Replacements in a minibinder against a DUF4143 domain-containing protein

The target was a DUF4143 domain-containing protein from Mycobacteriaceae.

Target sequence: MSAPHYAMHGAAADAVAIADHVVAVLGRRIYRAARETALQDGIEQVLQEHAFRVDREFRLSSCDRPDFLIDGCVALEVKMRASGSSVLSQLARYASHERVHALVVATPRLSSLSGMPAEIFGVPVRVVALPGPGLAL

Starting binder sequence: MSRQLRKIYSKLDQAQEATSQAQIAADEKVEEAENEGNKEAAKLASEIQMELIEILDLIKVAKKRVHEIDAIERQ

In silico complex, binder last:
């Protein structure tokens, strides 16, 4: 019985568990995509295979549309080439929305995201490397 | 929620939207300044980005306070 865990009643606690699960399932698949939209298609397929509720290109406001909203509370953004400052400002906008309880950034190039904070406005941030097939010759 | 709390929340929501729009413009200014090789302008625009993040944080805190007051008033 995991009643003590659920007795916290925190949407944030549930969202951390969802985000960690997302990181685990996405990090274990190989993505053969050269373009961001094809990578998003692969990510969506993986998430649906694992029974996540996936809302693609979900509009939080006129300005803010994460690539995915997962289980209604985890915003996921895919970055092929990430600049730390522009990613940070984008995640801060997402974290300002009360329904967003965790953030995931998915990228094939983790080195682009050095210095990413563990939380923004109290909203946990996770980063996941998307494995590729490597350079095939 | 009381009339005053609804008004505070509505104005905070409007401020959040305006701040988000300003962030997008600041991101564009950084990119423009970098493309022109204007490092001083790019640095100042990046400082604006960080300041706008702090404003979004304060707006979120204020919205949380509105919810806390509303919860007390419903007891």
């Amino acid at each position: 019985m995991s009643a003590p865990h659920y007795a916290m009643h925190g949407a944030a606690a549930d969202a951390v568990a969802i985000a960690d699960h997302v990181v685990a399932v996405l990090g274990r698949r190989i993505y053969r995509a050269a373009r961001e939209t094809a990578l998003q298609d692969g990510i969506e397929q993986v998430l649906q295979e694992h029974a996540f509720r996936v809302d693609r290109e979900f509009r939080l406001s006129s300005c803010d549309r994460p690539d995915f909203l997962i289980d209604g509370c985890v915003a996921l953004e895919v970055k092929m080439r990430a600049s730390g400052s522009s990613v940070l400002s984008q995640l801060a906008r997402y974290a300002s929305h009360e329904r967003v309880h965790a953030l995931v950034v998915a990228t094939p190039r983790l080195s682009s995201l050095s210095g990413m904070p563990a939380e923004i406005f109290g909203v946990p941030v996770r980063v996941v490397a998307l494995p590729g097939p490597g350079l095939a010759l | 929620m009381s009339r005053q709390l609804r008004k505070i929340y509505s104005k905070l929501d409007q401020a959040q939207e305006a701040t988000s729009q300003a962030q997008i413009a600041a991101d564009e200014k950084v990119e423009e300044a970098e493309n022109e090789g204007n490092k001083e302008a790019a640095k100042l625009a990046s400082e604006i980005q960080m300041e706008l993040i702090e404003i979004l944080d304060l707006i979120k805190v204020a919205k949380k306070r509105v919810h806390e007051i509303d919860a007390i008033e419903r007891q």

All structures and binding outcomes described here were predicted by computation, and none was measured.

1. The first variant carried L56D+D57L in helix 2 of the binder. In the starting design, L56 lay against target R93, S96 and F121, and D57 also touched F121. With these replacements, the binder was predicted to hold the target far less firmly, and the starting design remained the parent sequence. No reliable bound arrangement emerged. Putting a charge where leucine had met an aromatic ring may have been costly, but neither replacement was tested alone.

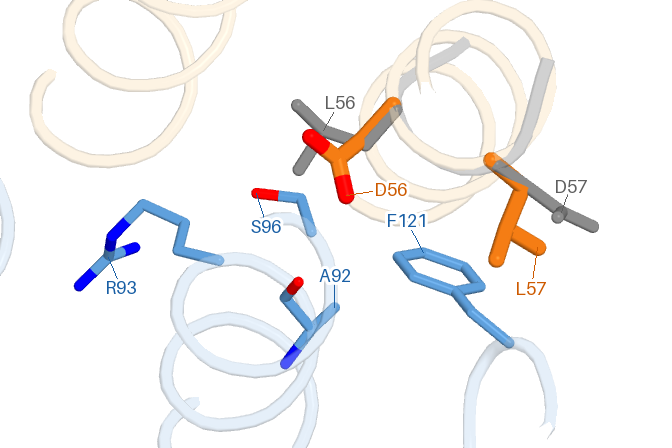
L56D+D57L laid onto the earlier pose near target A92, R93, S96 and F121, with old side chains gray, new ones orange and target residues blue. The close-ups each come from a single predicted structure, whose polar contacts are dashed; a bond that most other predictions lack is treated as absent in the text.

2. Y9F+E17R+I53V+K60M altered both helices. Binder Y9, E17 and K60 had hydrogen-bonded to target E98, S62 and the A95 backbone, respectively, while I53 sat among target L88, S89, A92 and F121. With the set applied, predicted binding was greatly reduced, and the variant was dropped. Its placement was too uncertain to assign contacts. Lost hydrogen-bonding groups and a shorter side chain at position 53 could both have contributed.

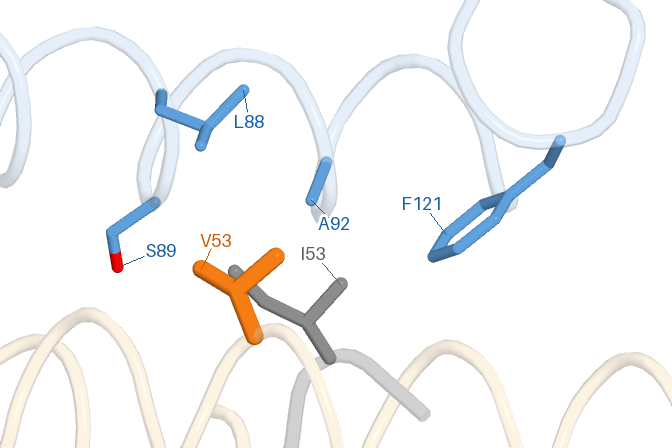
I53V with target L88, S89, A92 and F121.

3. Q23N shortened a helix 1 residue that touched target S89 and hydrogen-bonded to target R93. The replacement left the design a stronger predicted binder and entered the parent sequence. N23 kept the bond to R93, while binder Q49 and K60 gained contacts with target S89 and S96, respectively. The shorter amide may have let helix 2 settle closer.

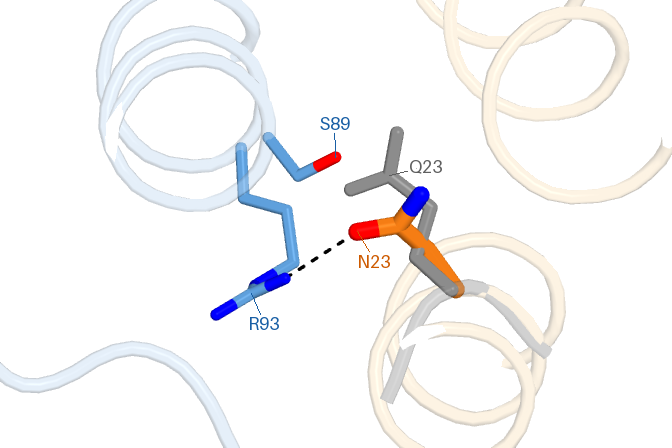
Q23N with target S89 and R93.

4. K11G+D57G put a glycine in each helix. Binder K11 had no lasting target contact, whereas D57 rested on target F121. Computed binding went up relative to the parent sequence, and both replacements were kept. G57 only grazed F121, and binder D27 exchanged its salt bridge with target R93 for a hydrogen bond to target S86. Removing a carboxylate beside the aromatic ring may have outweighed glycine's usual cost to a helix, although the two replacements were not separated.

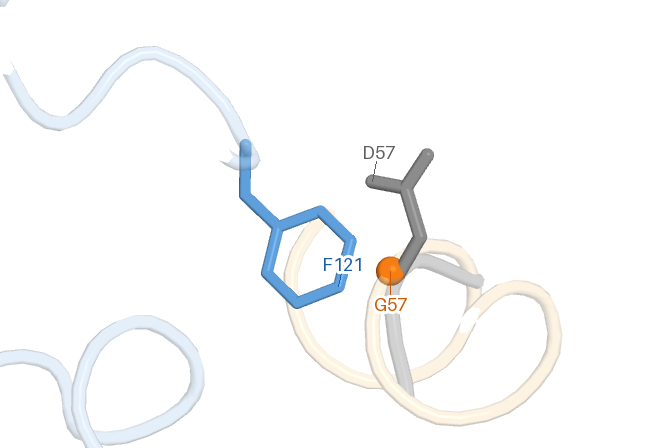
D57G with target F121.

5. Y9M replaced the helix 1 tyrosine that lay against target E98 and hydrogen-bonded to it. With Y9M, the modelled binder held the target about as firmly, and the parent sequence was retained. M9 made no persistent contact, which suggested that the tyrosine's bond contributed little.

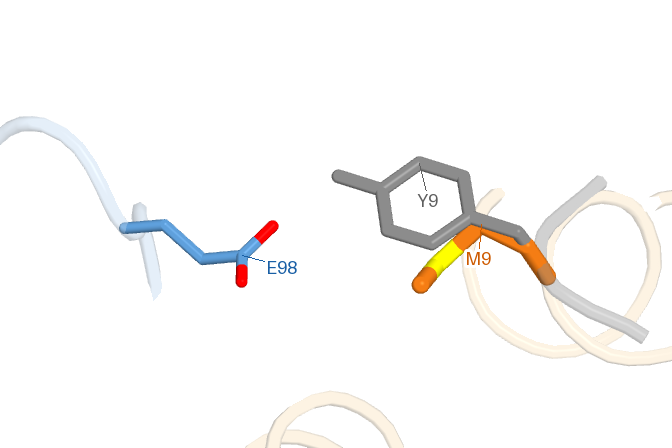
Y9M with target E98.

6. R3P+I69A changed residues near the two ends of the binder, neither in steady contact with the target. With both applied, predicted binding was maintained, and the variant was not adopted. The new residues also stayed off the interface. Binder D27 moved from target S86 to bond with target S89 and R93, apparently an even exchange.

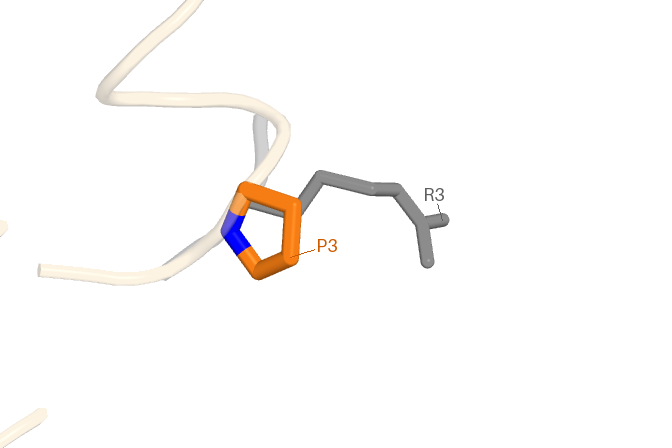
R3P, with no target residue near enough to draw.

7. Q21A trimmed a helix 1 side chain that leaned on target C63. It left the design an equally good binder in the prediction and was not carried forward. A21 scarcely reached C63, but binder S20 gained contact with that cysteine, perhaps compensating.

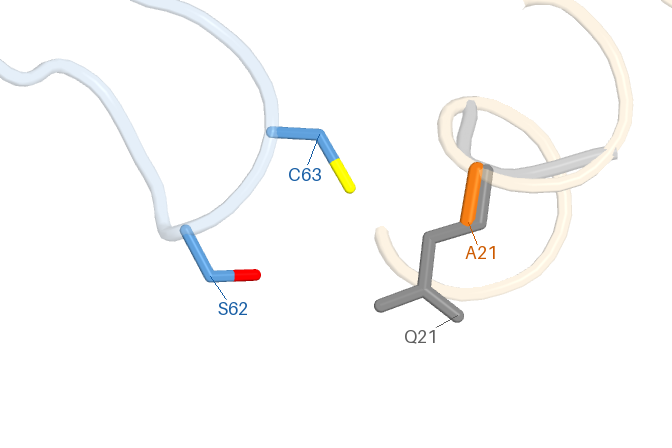
Q21A with target S62 and C63.

8. In E17K+Q21E+I24V+L56F, the original E17 had hydrogen-bonded to target S62, Q21 had touched target C63, and I24 had touched target C63 and R93. On helix 2, L56 had met target R93, S96 and F121. Computed binding fell far below that of the parent sequence, which was retained. K17 and V24 made only glancing contacts, E21 stayed on C63, F56 additionally reached target A92, and binder K60 shifted from target S96 to F121. Looser helix 1 packing or crowding by phenylalanine might explain the loss.

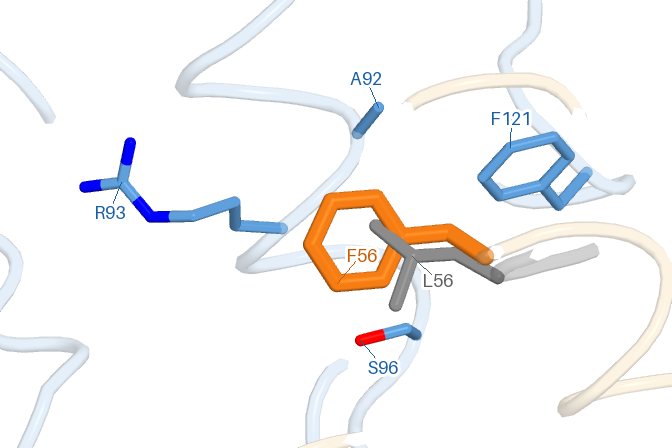
L56F with target A92, R93, S96 and F121.

9. R3P+N23H paired the earlier proline, away from the interface, with a change to the asparagine that hydrogen-bonded to target R93. With this pair, the binder was predicted to hold the target much less firmly, and neither was kept. H23 still bonded to R93 and touched target S89, but binder S20 lost R93, and binder D27 left target S86 for R93. Because R3P had been tolerated in variant 6, histidine was the likelier cause, its ring perhaps too bulky here.

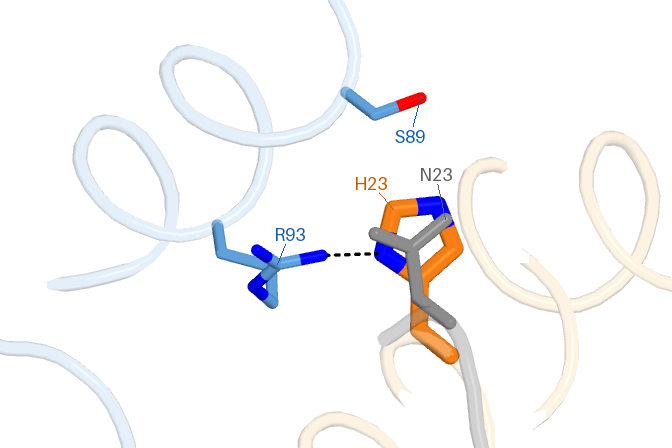
N23H with target S89 and R93.

10. G57Y+K60H introduced rings into helix 2, where G57 had skimmed target F121, and K60 had touched target S96 and hydrogen-bonded to the backbone of target A95. With the pair applied, modelled binding was reduced, and the parent sequence stood. Both new side chains lay against F121, and the lysine's contacts were gone. Added aromatic contact apparently could not make up for the lost bond or the extra bulk.

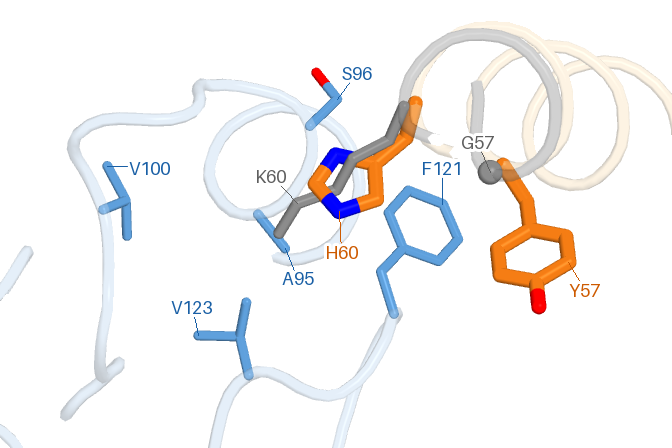
G57Y+K60H with target A95, S96, V100, F121 and V123.

11. Q49R replaced a helix 2 glutamine that hydrogen-bonded to target S89. It left a binder predicted to be about as good, and was not adopted. R49 lay along target S85 and S89 without the hydrogen bond, so broader contact may have balanced that loss.

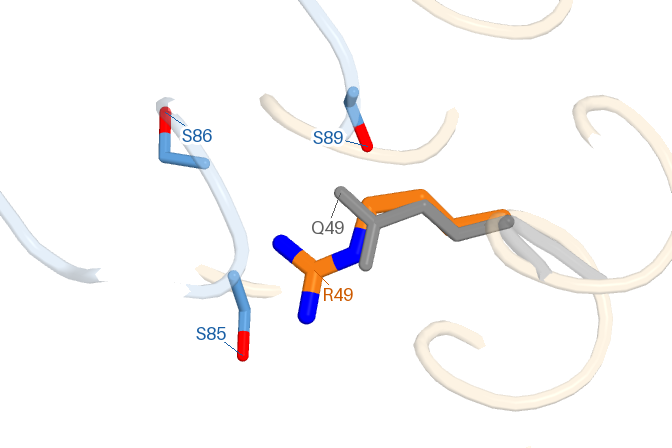
Q49R with target S85, S86 and S89.

12. E47Q+Q49E+V61A+I69A fell entirely within helix 2. Of the original residues, only Q49 steadily engaged the target, through a hydrogen bond to its S89. Predicted binding rose, and this variant became the parent sequence. E49 kept the same contacts, and the others remained off the interface, so the contacts did not explain the gain. A carboxylate may accept serine's hydrogen bond better, and alanines favor helices, but no single replacement could be credited.

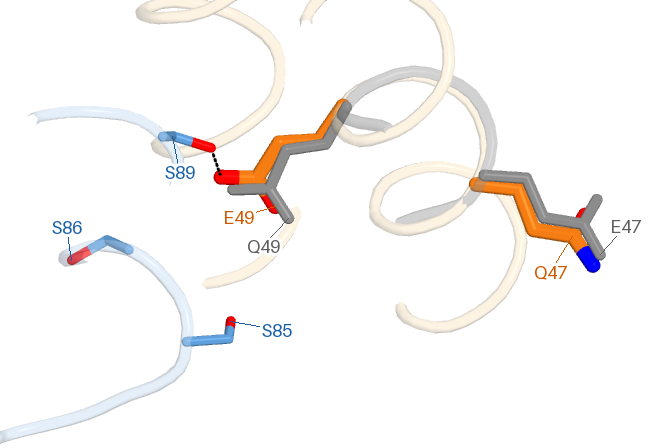
E47Q+Q49E with target S85, S86 and S89.

13. Y9D+K60T replaced the binder residues that hydrogen-bonded to target E98 and the target A95 backbone. With these replacements, the binder was computed to hold the target less firmly, and they were discarded. D9 placed a negative charge near E98, T60 touched target F121 instead of A95 and S96, and binder Q16 lost its bond to the target S96 backbone. Since methionine had been tolerated at position 9, charge repulsion or loss of the lysine seemed likelier causes than loss of the tyrosine.

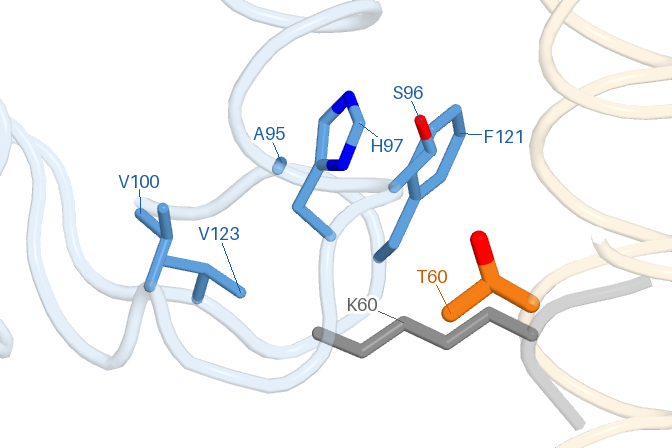
K60T with target A95, S96, H97, V100, F121 and V123.

14. G57Y was next made alone, at the helix 2 glycine that lightly brushed target F121. With it applied, predicted binding was reduced, and glycine was retained. Y57 rested on F121, but binder S20 and M50 lost their contacts with target R93 and L88, respectively. The large ring probably displaced the helices, and may also have contributed to the result of variant 10.

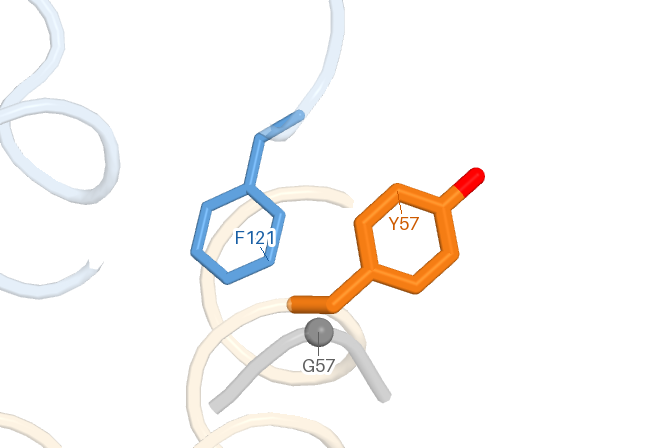
G57Y with target F121.

15. E17I+Q21M substituted nonpolar residues in helix 1, where E17 had hydrogen-bonded to target S62 and Q21 had touched target C63. The pair left the design a comparable binder in the model and was not kept. I17 only skirted target S61, S62 and C63, while M21 preserved the C63 contact and binder I24 lost it. The bond to this target loop appeared dispensable.

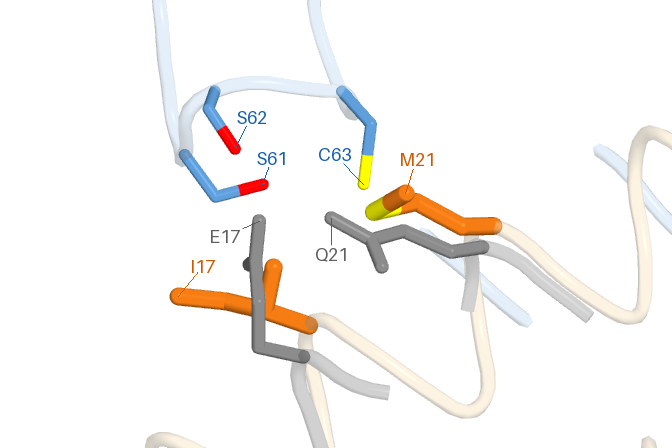
E17I+Q21M with target S61, S62 and C63.

16. E17D shortened the acidic helix 1 side chain bonded to target S62. Computed binding was flat against the parent sequence, which stayed unchanged. D17 formed the same hydrogen bond, suggesting that either length could reach the loop.

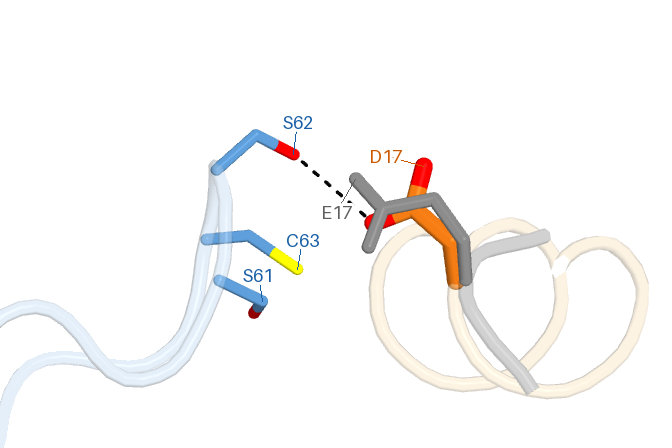
E17D with target S61, S62 and C63.

17. E17R reversed the charge of the same partner of target S62. With E17R, the binder was expected to hold the target just as firmly, and glutamate was retained. R17 made only faint contact with target S62 and C63, and binder Q16 traded its bond to the target S96 backbone for one to target D64. This tolerance suggested that E17R alone had not caused the loss in variant 2, although the parent sequence had since changed.

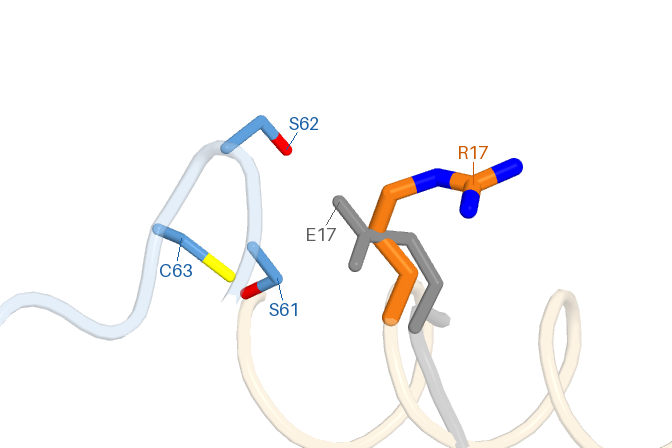
E17R with target S61, S62 and C63.

18. L56M+K63R altered helix 2, where L56 had contacted target R93, S96 and F121 and K63 had touched target E98. With both applied, modelled binding was reduced, and the variant was set aside. M56 touched target A92 in place of S96, while R63 kept E98 and bonded to the S96 backbone. Binder Q16 lost its bonds to that backbone and to target H97, and binder K60 no longer touched S96. Either replacement could have unsettled this network.

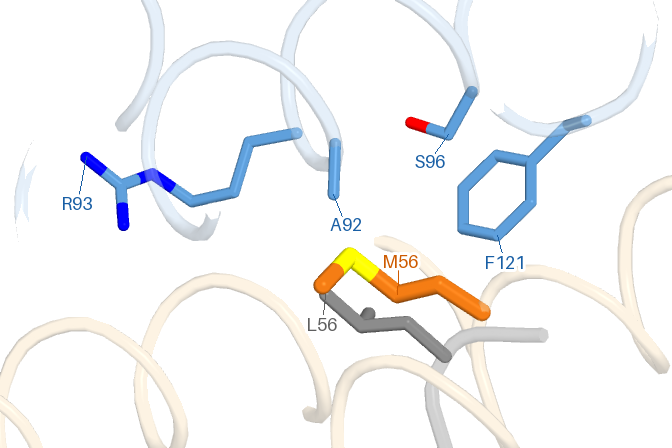
L56M with target A92, R93, S96 and F121.

19. E49R+E68Q removed acidic groups from helix 2. E49 had hydrogen-bonded to target S89, whereas E68 had no regular target partner. The pair left an equally good predicted binder and was not adopted. R49 bonded to target S85 and still touched S89, binder D27 regained its salt bridge with target R93, and binder M50 lost target L88. The neighboring serines seemed able to accommodate either charge.

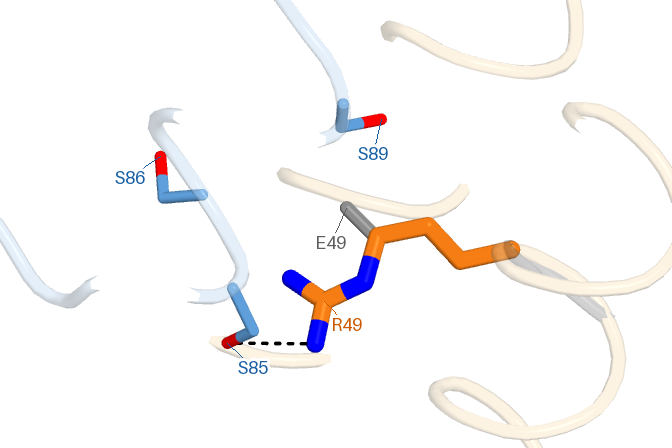
E49R with target S85, S86 and S89.

The best design overall was variant 12, which carried K11G+Q23N+E47Q+Q49E+D57G+V61A+I69A and was predicted to bind far better than the starting design, with a confidently modelled interface.

Final binder sequence: MSRQLRKIYSGLDQAQEATSQANIAADEKVEEAENEGNKEAAKLASQIEMELIEILGLIKAAKKRVHEADAIERQ

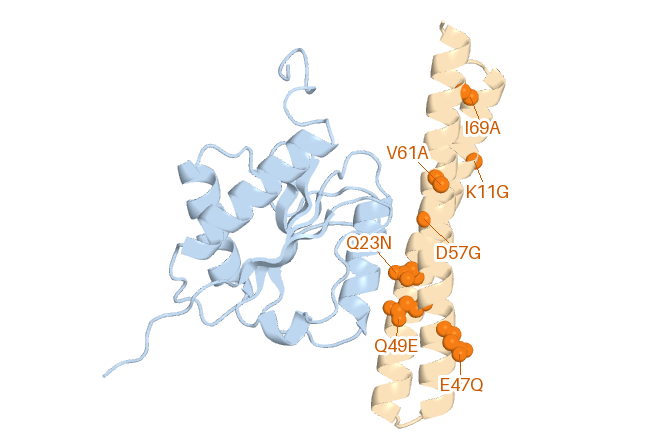
The final complex, with the target pale blue, the binder pale orange and side chains that differ from the start shown as orange spheres.

For this target, the predictions favored an aliphatic center bordered by hydrogen bonds. On helix 2, binder M50, I53 and L56 covered the target surface around L88, A92 and F121, and binder K60 reached the target A95 backbone. Every variant that changed I53, L56 or K60 fared worse, though always with other replacements present. On helix 1, the predictions preferred a compact amide, asparagine, at position 23 facing target R93, flanked by binder S20 and I24. Binder Q16, which bonded to target S96 and H97, was never varied, nor were S20 and M50.

Binder positions 17 and 21 accepted polar or nonpolar side chains, position 49 accepted long polar ones of either charge, and position 9 accepted methionine. Position 57 did best as glycine. The predictions argued against tyrosine there and, less directly, against histidine at 23, charge or extra bulk at 56, and an acid at 9 beside target E98.